User: The target is the Suppressor of fused domain protein from a Gammaproteobacteria bacterium.

Target sequence: MKFSKFETGLYLYIANTFGTDANLQSHEYSDGYRSGNVLIGDKSDPIQVIFSFPQKSDDCYLMITDGDPEELAKEVAALQEYNENNTHLCKDHTVPTENRYLNNAGWYSYLITSPRISYSDFSPLHKIGDREIRFHLALPLTQQEREIKMNNGINSLIEQFAAKNRDTISFNQPHNKAKQAWTR

Starting nanobody, numbered sequentially along its chain: QVQLQESGGGTVQPGGSLKLSCSAAPEIADSISVMGWFRQAPGQEREFVAGIILAFNRQYYADSVKGRFTISRDNAMNAVYLQMNSVKAEDTAVYYCAARKILRFSRNADEYDYWGQGTQVTVSS

Computed backbone of the complex, before any changes:
């Protein structure tokens, strides 16, 4: 599979921001939508940045997670396809998921939000070639979190995240089974 | 040019505890993404002890210190700590704070951009 000049530039921005020794892997979703990932942890605690390759729009969707990148890369590519062929996915949107890997871990939707990454050179708006790309974080939500957002609004959900110091990286929650990591 | 400053070193008895601190100078604090501790005993190479990805508060440990040492950061300060519990004679070393500009974690000392001067920890009975 060949990468375009734009796709190479996007990958290089992600790799230079998050790490230099990641292998670019792509997962092709229906109609040729793709995603990549870079490792920012190590095998003792593998944290991935998973990102979509936009085809028509200037929006890129990220997940930052210790979940299975092969399962989640499909979801990130699917978000890009949905954004480009159905409904534009903007800040504060919620998107349901029926993916069994997510549902089994207690995740039933995504919140689309701005990726705030302290202690880094990452910018959620960045020029790659002649395109200015806006990065979005797709944050998995529990059913309860989605209900709070839908019933009480985004500000109520954000207040709960702050009050509980909500973990945005861990894929397996404490009330689920023991943490399942890539390493096994 | 002072970039990383360690403190808290000293002498401790086997089985005892010690807490090391490291602060980053303001001029580099916004450009560092990973902080860690390395140590070097006489005649040995510098070895990884513990590290933290600052943005995500995720910690990594060498197998030799896992369960005994804890790395942490202060959200209000540009500082990291190494809590050393149940110390052993083999923990005697100069402990170095190090920082990396790239967000990706590494156990390889050669990949770290900033280094402190080191602080001596001596475990003696």
């Amino acid at each position: 599979m060949k990468f375009s000049k734009f796709e190479t530039g996007l990958y290089l921005y992600i790799a230079n921001t998050f790490g230099t020794d990641a292998n670019l892997q792509s997962h092709e979703y229906s109609d040729g939508y793709r995603s990549g990932n870079v490792l920012i942890g190590d095998k003792s605690d593998p944290i991935q940045v998973i990102f979509s390759f936009p085809q028509k729009s200037d929006d890129c969707y990220l997940m930052i997670t210790d979940g299975d990148p092969e399962e989640l890369a499909k979801e990130v590519a699917a978000l890009q396809e949905y954004n480009e062929n159905n409904t534009h996915l903007c800040k504060d949107h919620t998107v349901p998921t029926e993916n069994r890997y997510l549902n089994n871990a207690g995740w039933y939707s995504y919140l689309i939000t701005s990726p705030r990454i302290s202690y880094s050179d990452f910018s959620p708006l960045h020029k790659i070639g002649d395109r200015e790309i806006r990065f979005h974080l797709a944050l998995p939500l529990t059913q309860q979190e989605r209900e709070i957002k839908m019933n009480n609004g985004i500000n109520s959900l954000i207040e709960q995240f702050a009050a509980k110091n909500r973990d945005t990286i861990s894929f397996n929650q404490p009330h689920n089974k023991a943490k399942q990591a890539w390493t096994r | 040019q002072v970039q990383l400053q360690e403190s808290g070193g000293g002498t401790v008895q086997p089985g005892g505890s010690l807490k090391l601190s490291c602060s980053a100078a303001p001029e580099i604090a916004d450009s560092i993404s990973v902080m860690g501790w390395f140590r070097q005993a006489p005649g040995q190479e510098r070895e990884f002890v513990a590290g933290i990805i600052l943005a995500f508060n995720r910690q990594y440990y060498a197998d030799s210190v896992k369960g005994r040492f804890t790395i942490s950061r202060d959200n209000a300060m540009n500082a990291v700590y190494l809590q050393m519990n149940s110390v052993k004679a083999e923990d005697t070393a100069v402990y170095y704070c190090a920082a990396r500009k790239i967000l990706r974690f590494s156990r390889n000392a050669d990949e770290y951009d900033y280094w402190g001067q080191g602080t001596q920890v001596t475990v003696s009975s």

Reply: Every structure here is a computed model, so each effect on binding is a prediction, not a measurement.

User: What does F56Y do in the nanobody's CDR2?

Reply: It ranks about level with the start, which remains the working design. Phe56 nestles among the target's Ile40, Ile64, Ile117 and Ile169, while tyrosine keeps only Ile64 and Ile169. The added hydroxyl seems to offer nothing to this greasy patch.

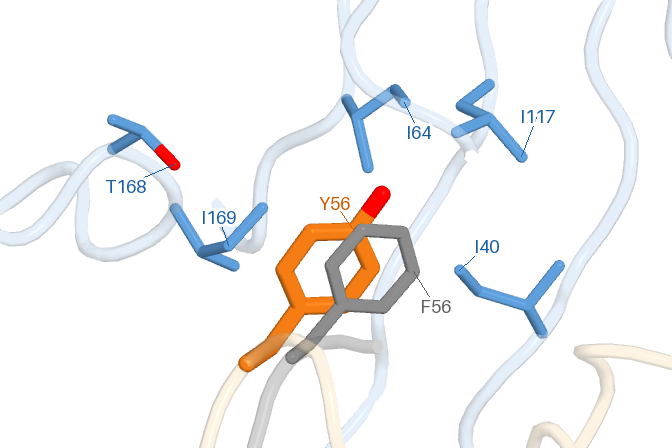
F56Y beside target Ile40, Ile64, Ile117 and Ile169, with the old side chain gray, the new one orange and target residues blue. Here and below, any dashes link polar atoms that lie close in one sampled model; only those that persist from model to model count as bonds in the text.

User: And K101R, in CDR3?

Reply: The prediction hardly moves, so the replacement is not kept. Neither lysine nor arginine here engages the target consistently.

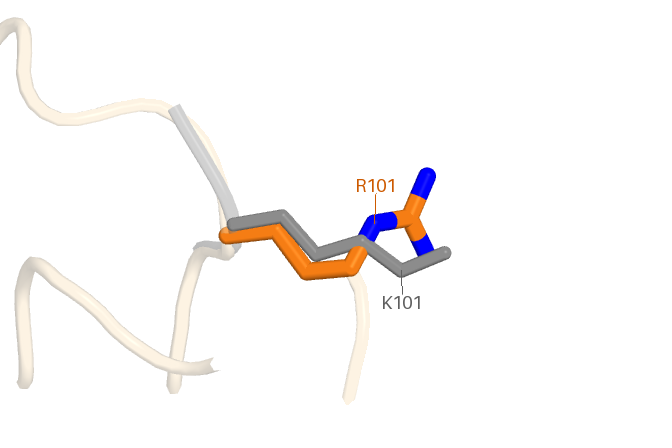
K101R, with no target residue near enough to draw.

User: What about L54M/F56M in CDR2?

Reply: The pair ranks lower and is dropped. Met54 loses the leucine's contact with target Tyr119, and Met56 holds Ile40 and Ile169 but not Ile64 or Ile117. Flexible methionines may fill these spaces less well, though neither is tested alone.

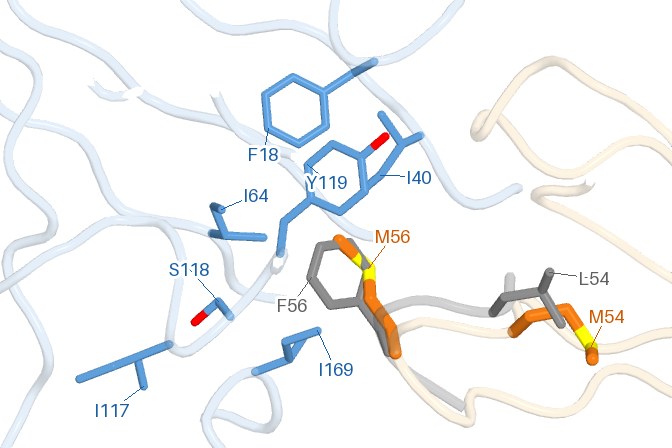
L54M/F56M with target Ile40, Ile64, Ile117, Tyr119 and Ile169.

User: How does L54F/R104Y fare?

Reply: It is predicted to diminish binding and is set aside. Phe54 also misses target Tyr119. In CDR3, Tyr104 keeps the backbone hydrogen bond with target Phe18 but loses arginine's salt bridge to Asp21 and its bond to the Leu39 backbone. Either replacement could be responsible.

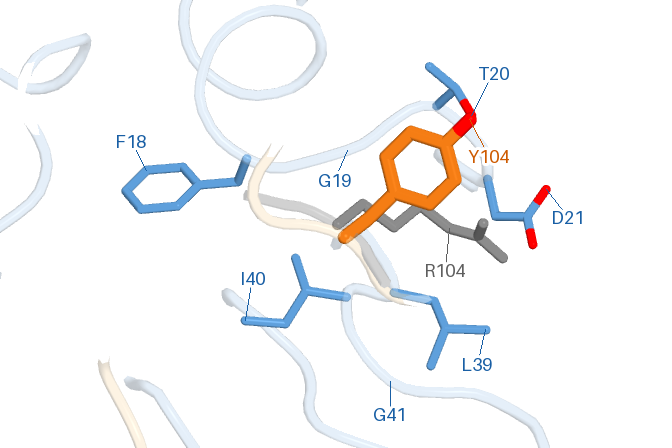
R104Y with target Phe18, Gly19, Thr20, Asp21, Leu39 and Ile40.

User: Suppose the step is R104K alone?

Reply: The rank is essentially unchanged, and the start stays. The nanobody settles differently, with Lys104 forming a salt bridge to target Asp42 instead of Asp21. Its Phe56 gains hydrogen bonds to target Thr168 while its Tyr60 leaves Gly41 and Asp42, so gains and losses may cancel.

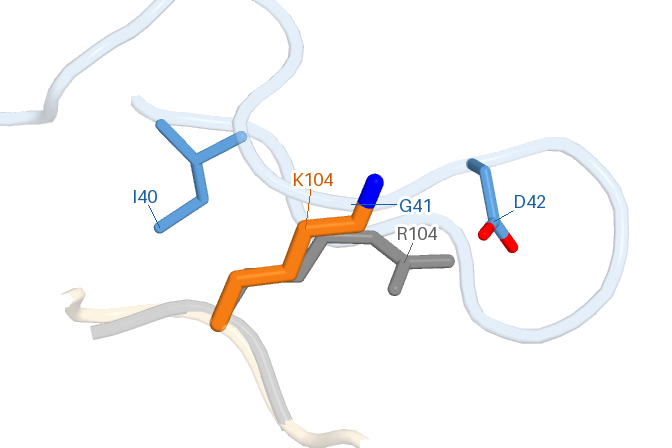
R104K near target Ile40, Gly41 and Asp42, with the old binder overlaid on the new pose.

User: What happens with I53D in CDR2?

Reply: It comes out behind in the prediction and is discarded. Ile53 only grazes target Ile40, Gly41 and Ile47, yet with aspartate the nanobody repositions, parting its Leu54 from Tyr119 and its Phe56 from Ile40. The isoleucine may support the loop's shape.

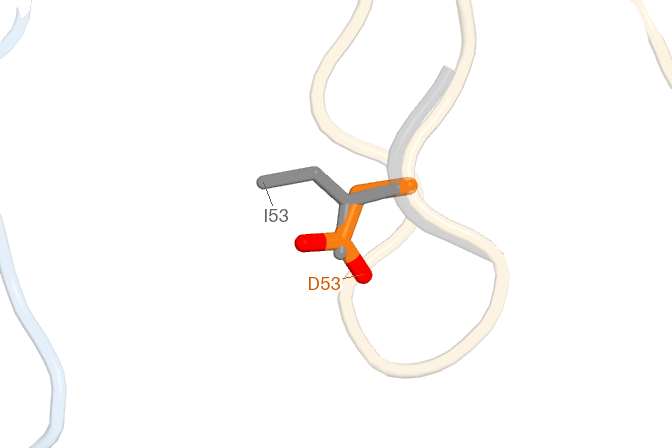
I53D, with the old binder overlaid on the new pose and no target residue within drawing range.

User: And I53G?

Reply: This is also a predicted loss, so Ile53 stays. The nanobody again moves and gives up those same contacts. Since glycine is uncharged, the missing hydrophobic bulk is the likelier common cause.

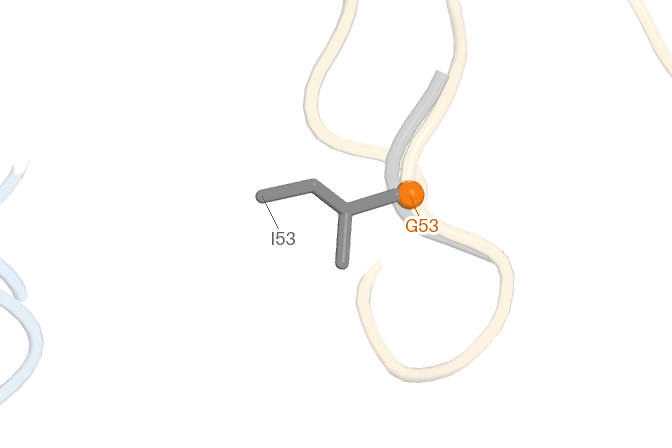
I53G, with the old binder superposed on the new pose and no target residue close enough to show.

User: What does R104K/F105L do in CDR3?

Reply: It is predicted to boost binding and becomes the working design. Lys104 now lies against target Phe18, Gly19 and Ile40, without the Asp21 salt bridge. Leu105 preserves phenylalanine's backbone hydrogen bond with Ile40 and its contact with Asp42, and adds Gly41. The nanobody's Leu103 also gains a backbone bond with target Thr17.

Smaller side chains may let the loop sit more snugly. R104K alone is neutral, so the gain needs Leu105, but possibly only in partnership with the lysine.

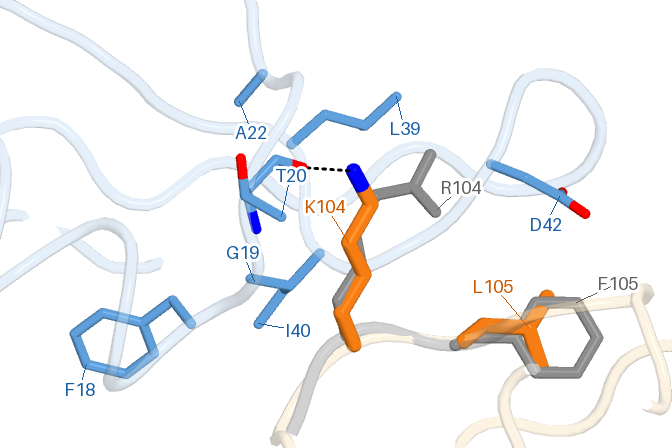
R104K/F105L with target Phe18, Gly19, Thr20, Leu39, Ile40 and Asp42.

User: How does F56Y do on this background?

Reply: Again it makes little difference to the rank, and Phe56 stays. Tyrosine keeps target Ile64 and Ile169 but lets go of Ile40. Either aromatic ring appears acceptable here.

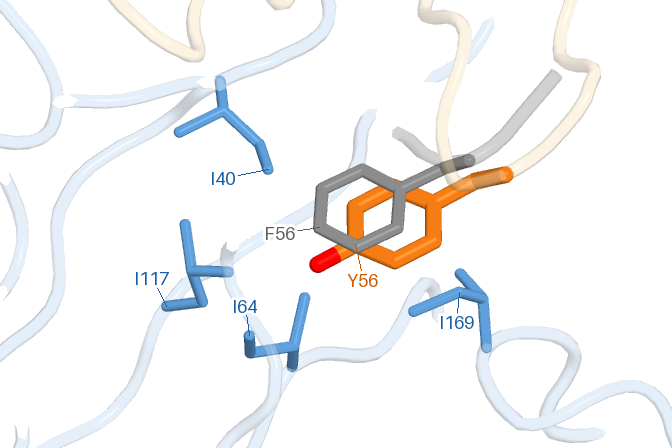
F56Y with target Ile40, Ile64, Ile117 and Ile169.

User: What about Y60R in CDR2?

Reply: It ranks far lower and is rejected. Tyr60 rests against target Gly41, Asp42 and Asp45 and hydrogen-bonds to the Asp45 backbone. Arginine trades all this for a salt bridge with Asp45, and the nanobody changes its seating. Even on an acidic loop, the ring's fit seems to matter more than opposite charge.

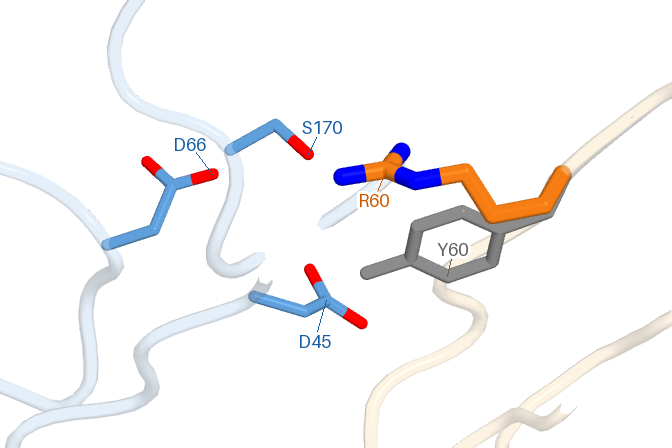
Y60R near target Asp45, Asp66 and Ser170, with the old binder overlaid on the new pose.

User: And R107Q in CDR3?

Reply: That brings a large predicted loss, so Arg107 stays. Arginine forms a salt bridge with target Asp42 and a hydrogen bond with Ser44, whereas glutamine finds no lasting partner. It probably lacks both the charge and the reach.

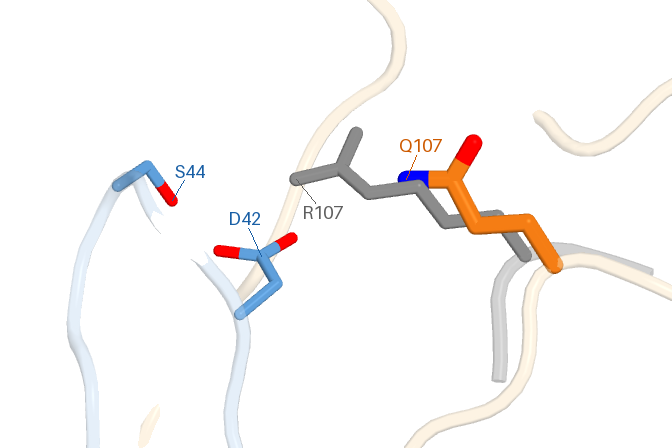
R107Q with target Asp42 and Ser44.

User: What does S33A do in CDR1?

Reply: It comes out ahead in the prediction and joins the working design. Ser33 hydrogen-bonds to the backbone of target Tyr119, while alanine merely brushes that residue. Elsewhere, the nanobody's Leu103 gains contact with Thr17 and its Lys104 leaves Gly19. These contacts don't clearly explain the gain, but the serine's bond looks dispensable.

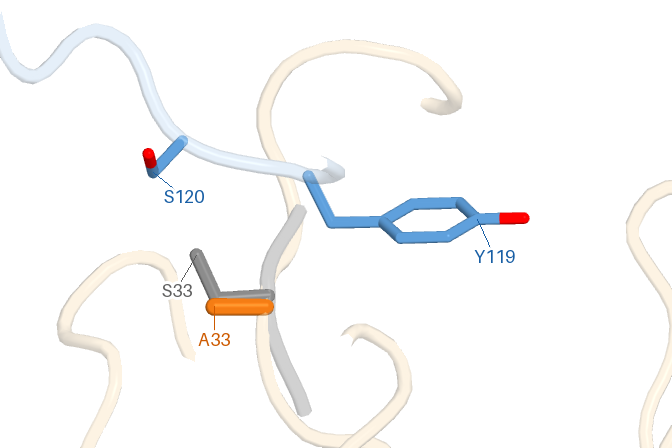
S33A with target Tyr119 and Ser120.

User: How about L103I in CDR3?

Reply: It falls far behind in the prediction and is not kept. Isoleucine still touches target Phe18 and adds Ile40 and Tyr119, but loses Thr17, backbone bond included. The neighboring Lys104 also loses a hydrogen bond to the target's Thr20 backbone. Branching closer to the main chain may pull the loop out of alignment.

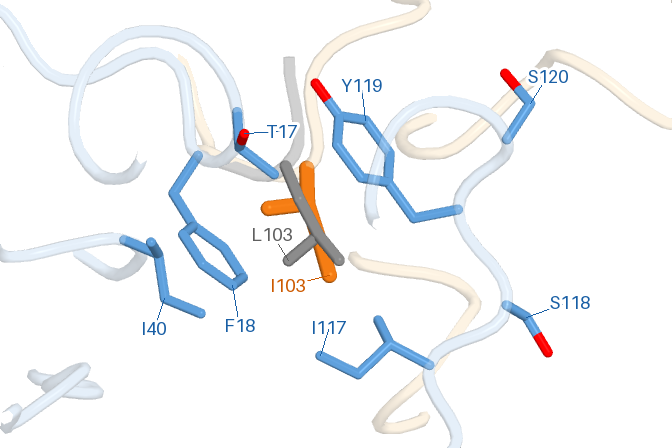
L103I with target Thr17, Phe18, Ile40 and Tyr119.

User: What comes of I32W/I53G, in CDR1 and CDR2?

Reply: The pair ranks much lower and is dropped. Ile32 lightly touches target Tyr119, and Ile53 skims Ile40, Gly41 and Ile47. The variant has no reliably modeled placement, so its contacts cannot be read. I53G is already unfavorable on the starting design, and tryptophan's share is unknown.

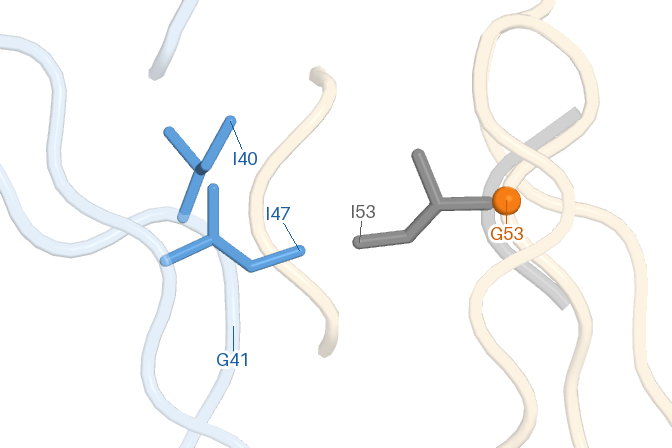
I53G with target Ile40, Gly41 and Ile47, the variant overlaid on the earlier design's pose.

User: And K104R/L105F?

Reply: Restoring these original residues is predicted to diminish binding sharply, so the working design stands. Arg104 bonds to the backbone of target Phe18 but lacks lysine's bonds to the Thr20 and Leu39 backbones, and Phe105 loses Gly41. The nanobody's Leu103 also leaves Thr17, and its Ile102 leaves Phe18. This supports the idea that the smaller pair seats CDR3 better.

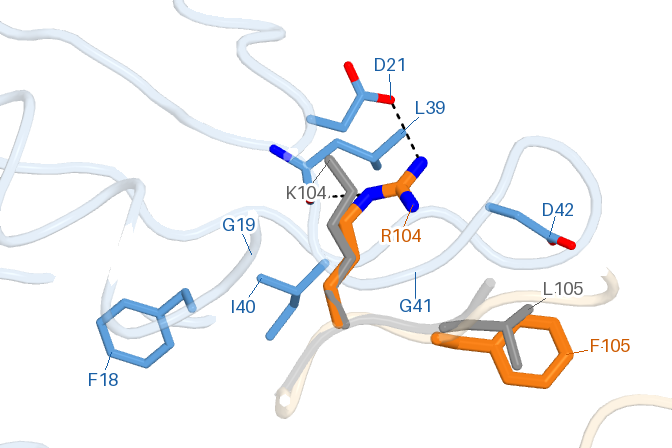
K104R/L105F with target Phe18, Gly19, Asp21, Leu39, Ile40, Gly41 and Asp42.

User: Which design is best overall, and what does this target want?

Reply: The best carries S33A/R104K/F105L and ranks far above the start, with a confidently modeled interface.

Its sequence is: QVQLQESGGGTVQPGGSLKLSCSAAPEIADSIAVMGWFRQAPGQEREFVAGIILAFNRQYYADSVKGRFTISRDNAMNAVYLQMNSVKAEDTAVYYCAARKILKLSRNADEYDYWGQGTQVTVSS

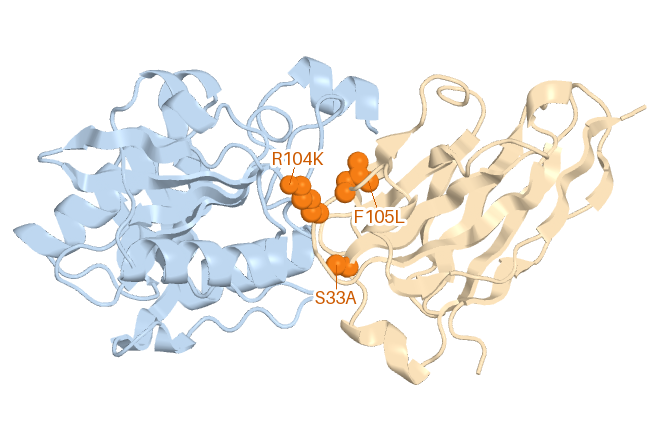
The whole final complex, with the target pale blue, the binder pale orange and side chains that differ from the start as orange spheres.

The predictions favor a CDR3 that follows the target's backbone closely: Leu103 at Thr17 and Phe18, Lys104 bonding to Thr20 and Leu39, and Leu105 along Ile40 to Asp42. Positive Arg107 meets target Asp42, and Arg58, never varied, pairs with Asp45 and Asp66.

In CDR2, they favor an aromatic ring at 56 for the target's isoleucine patch, Tyr60 against its acidic loop and hydrophobic Ile53 as likely support. Leu54, beside target Tyr119, is replaced only in pairs, which both rank lower. In CDR1, alanine is preferred to serine at 33.

They disfavor aspartate or glycine at 53, arginine at 60, isoleucine at 103, glutamine at 107, and arginine and phenylalanine together at 104 and 105.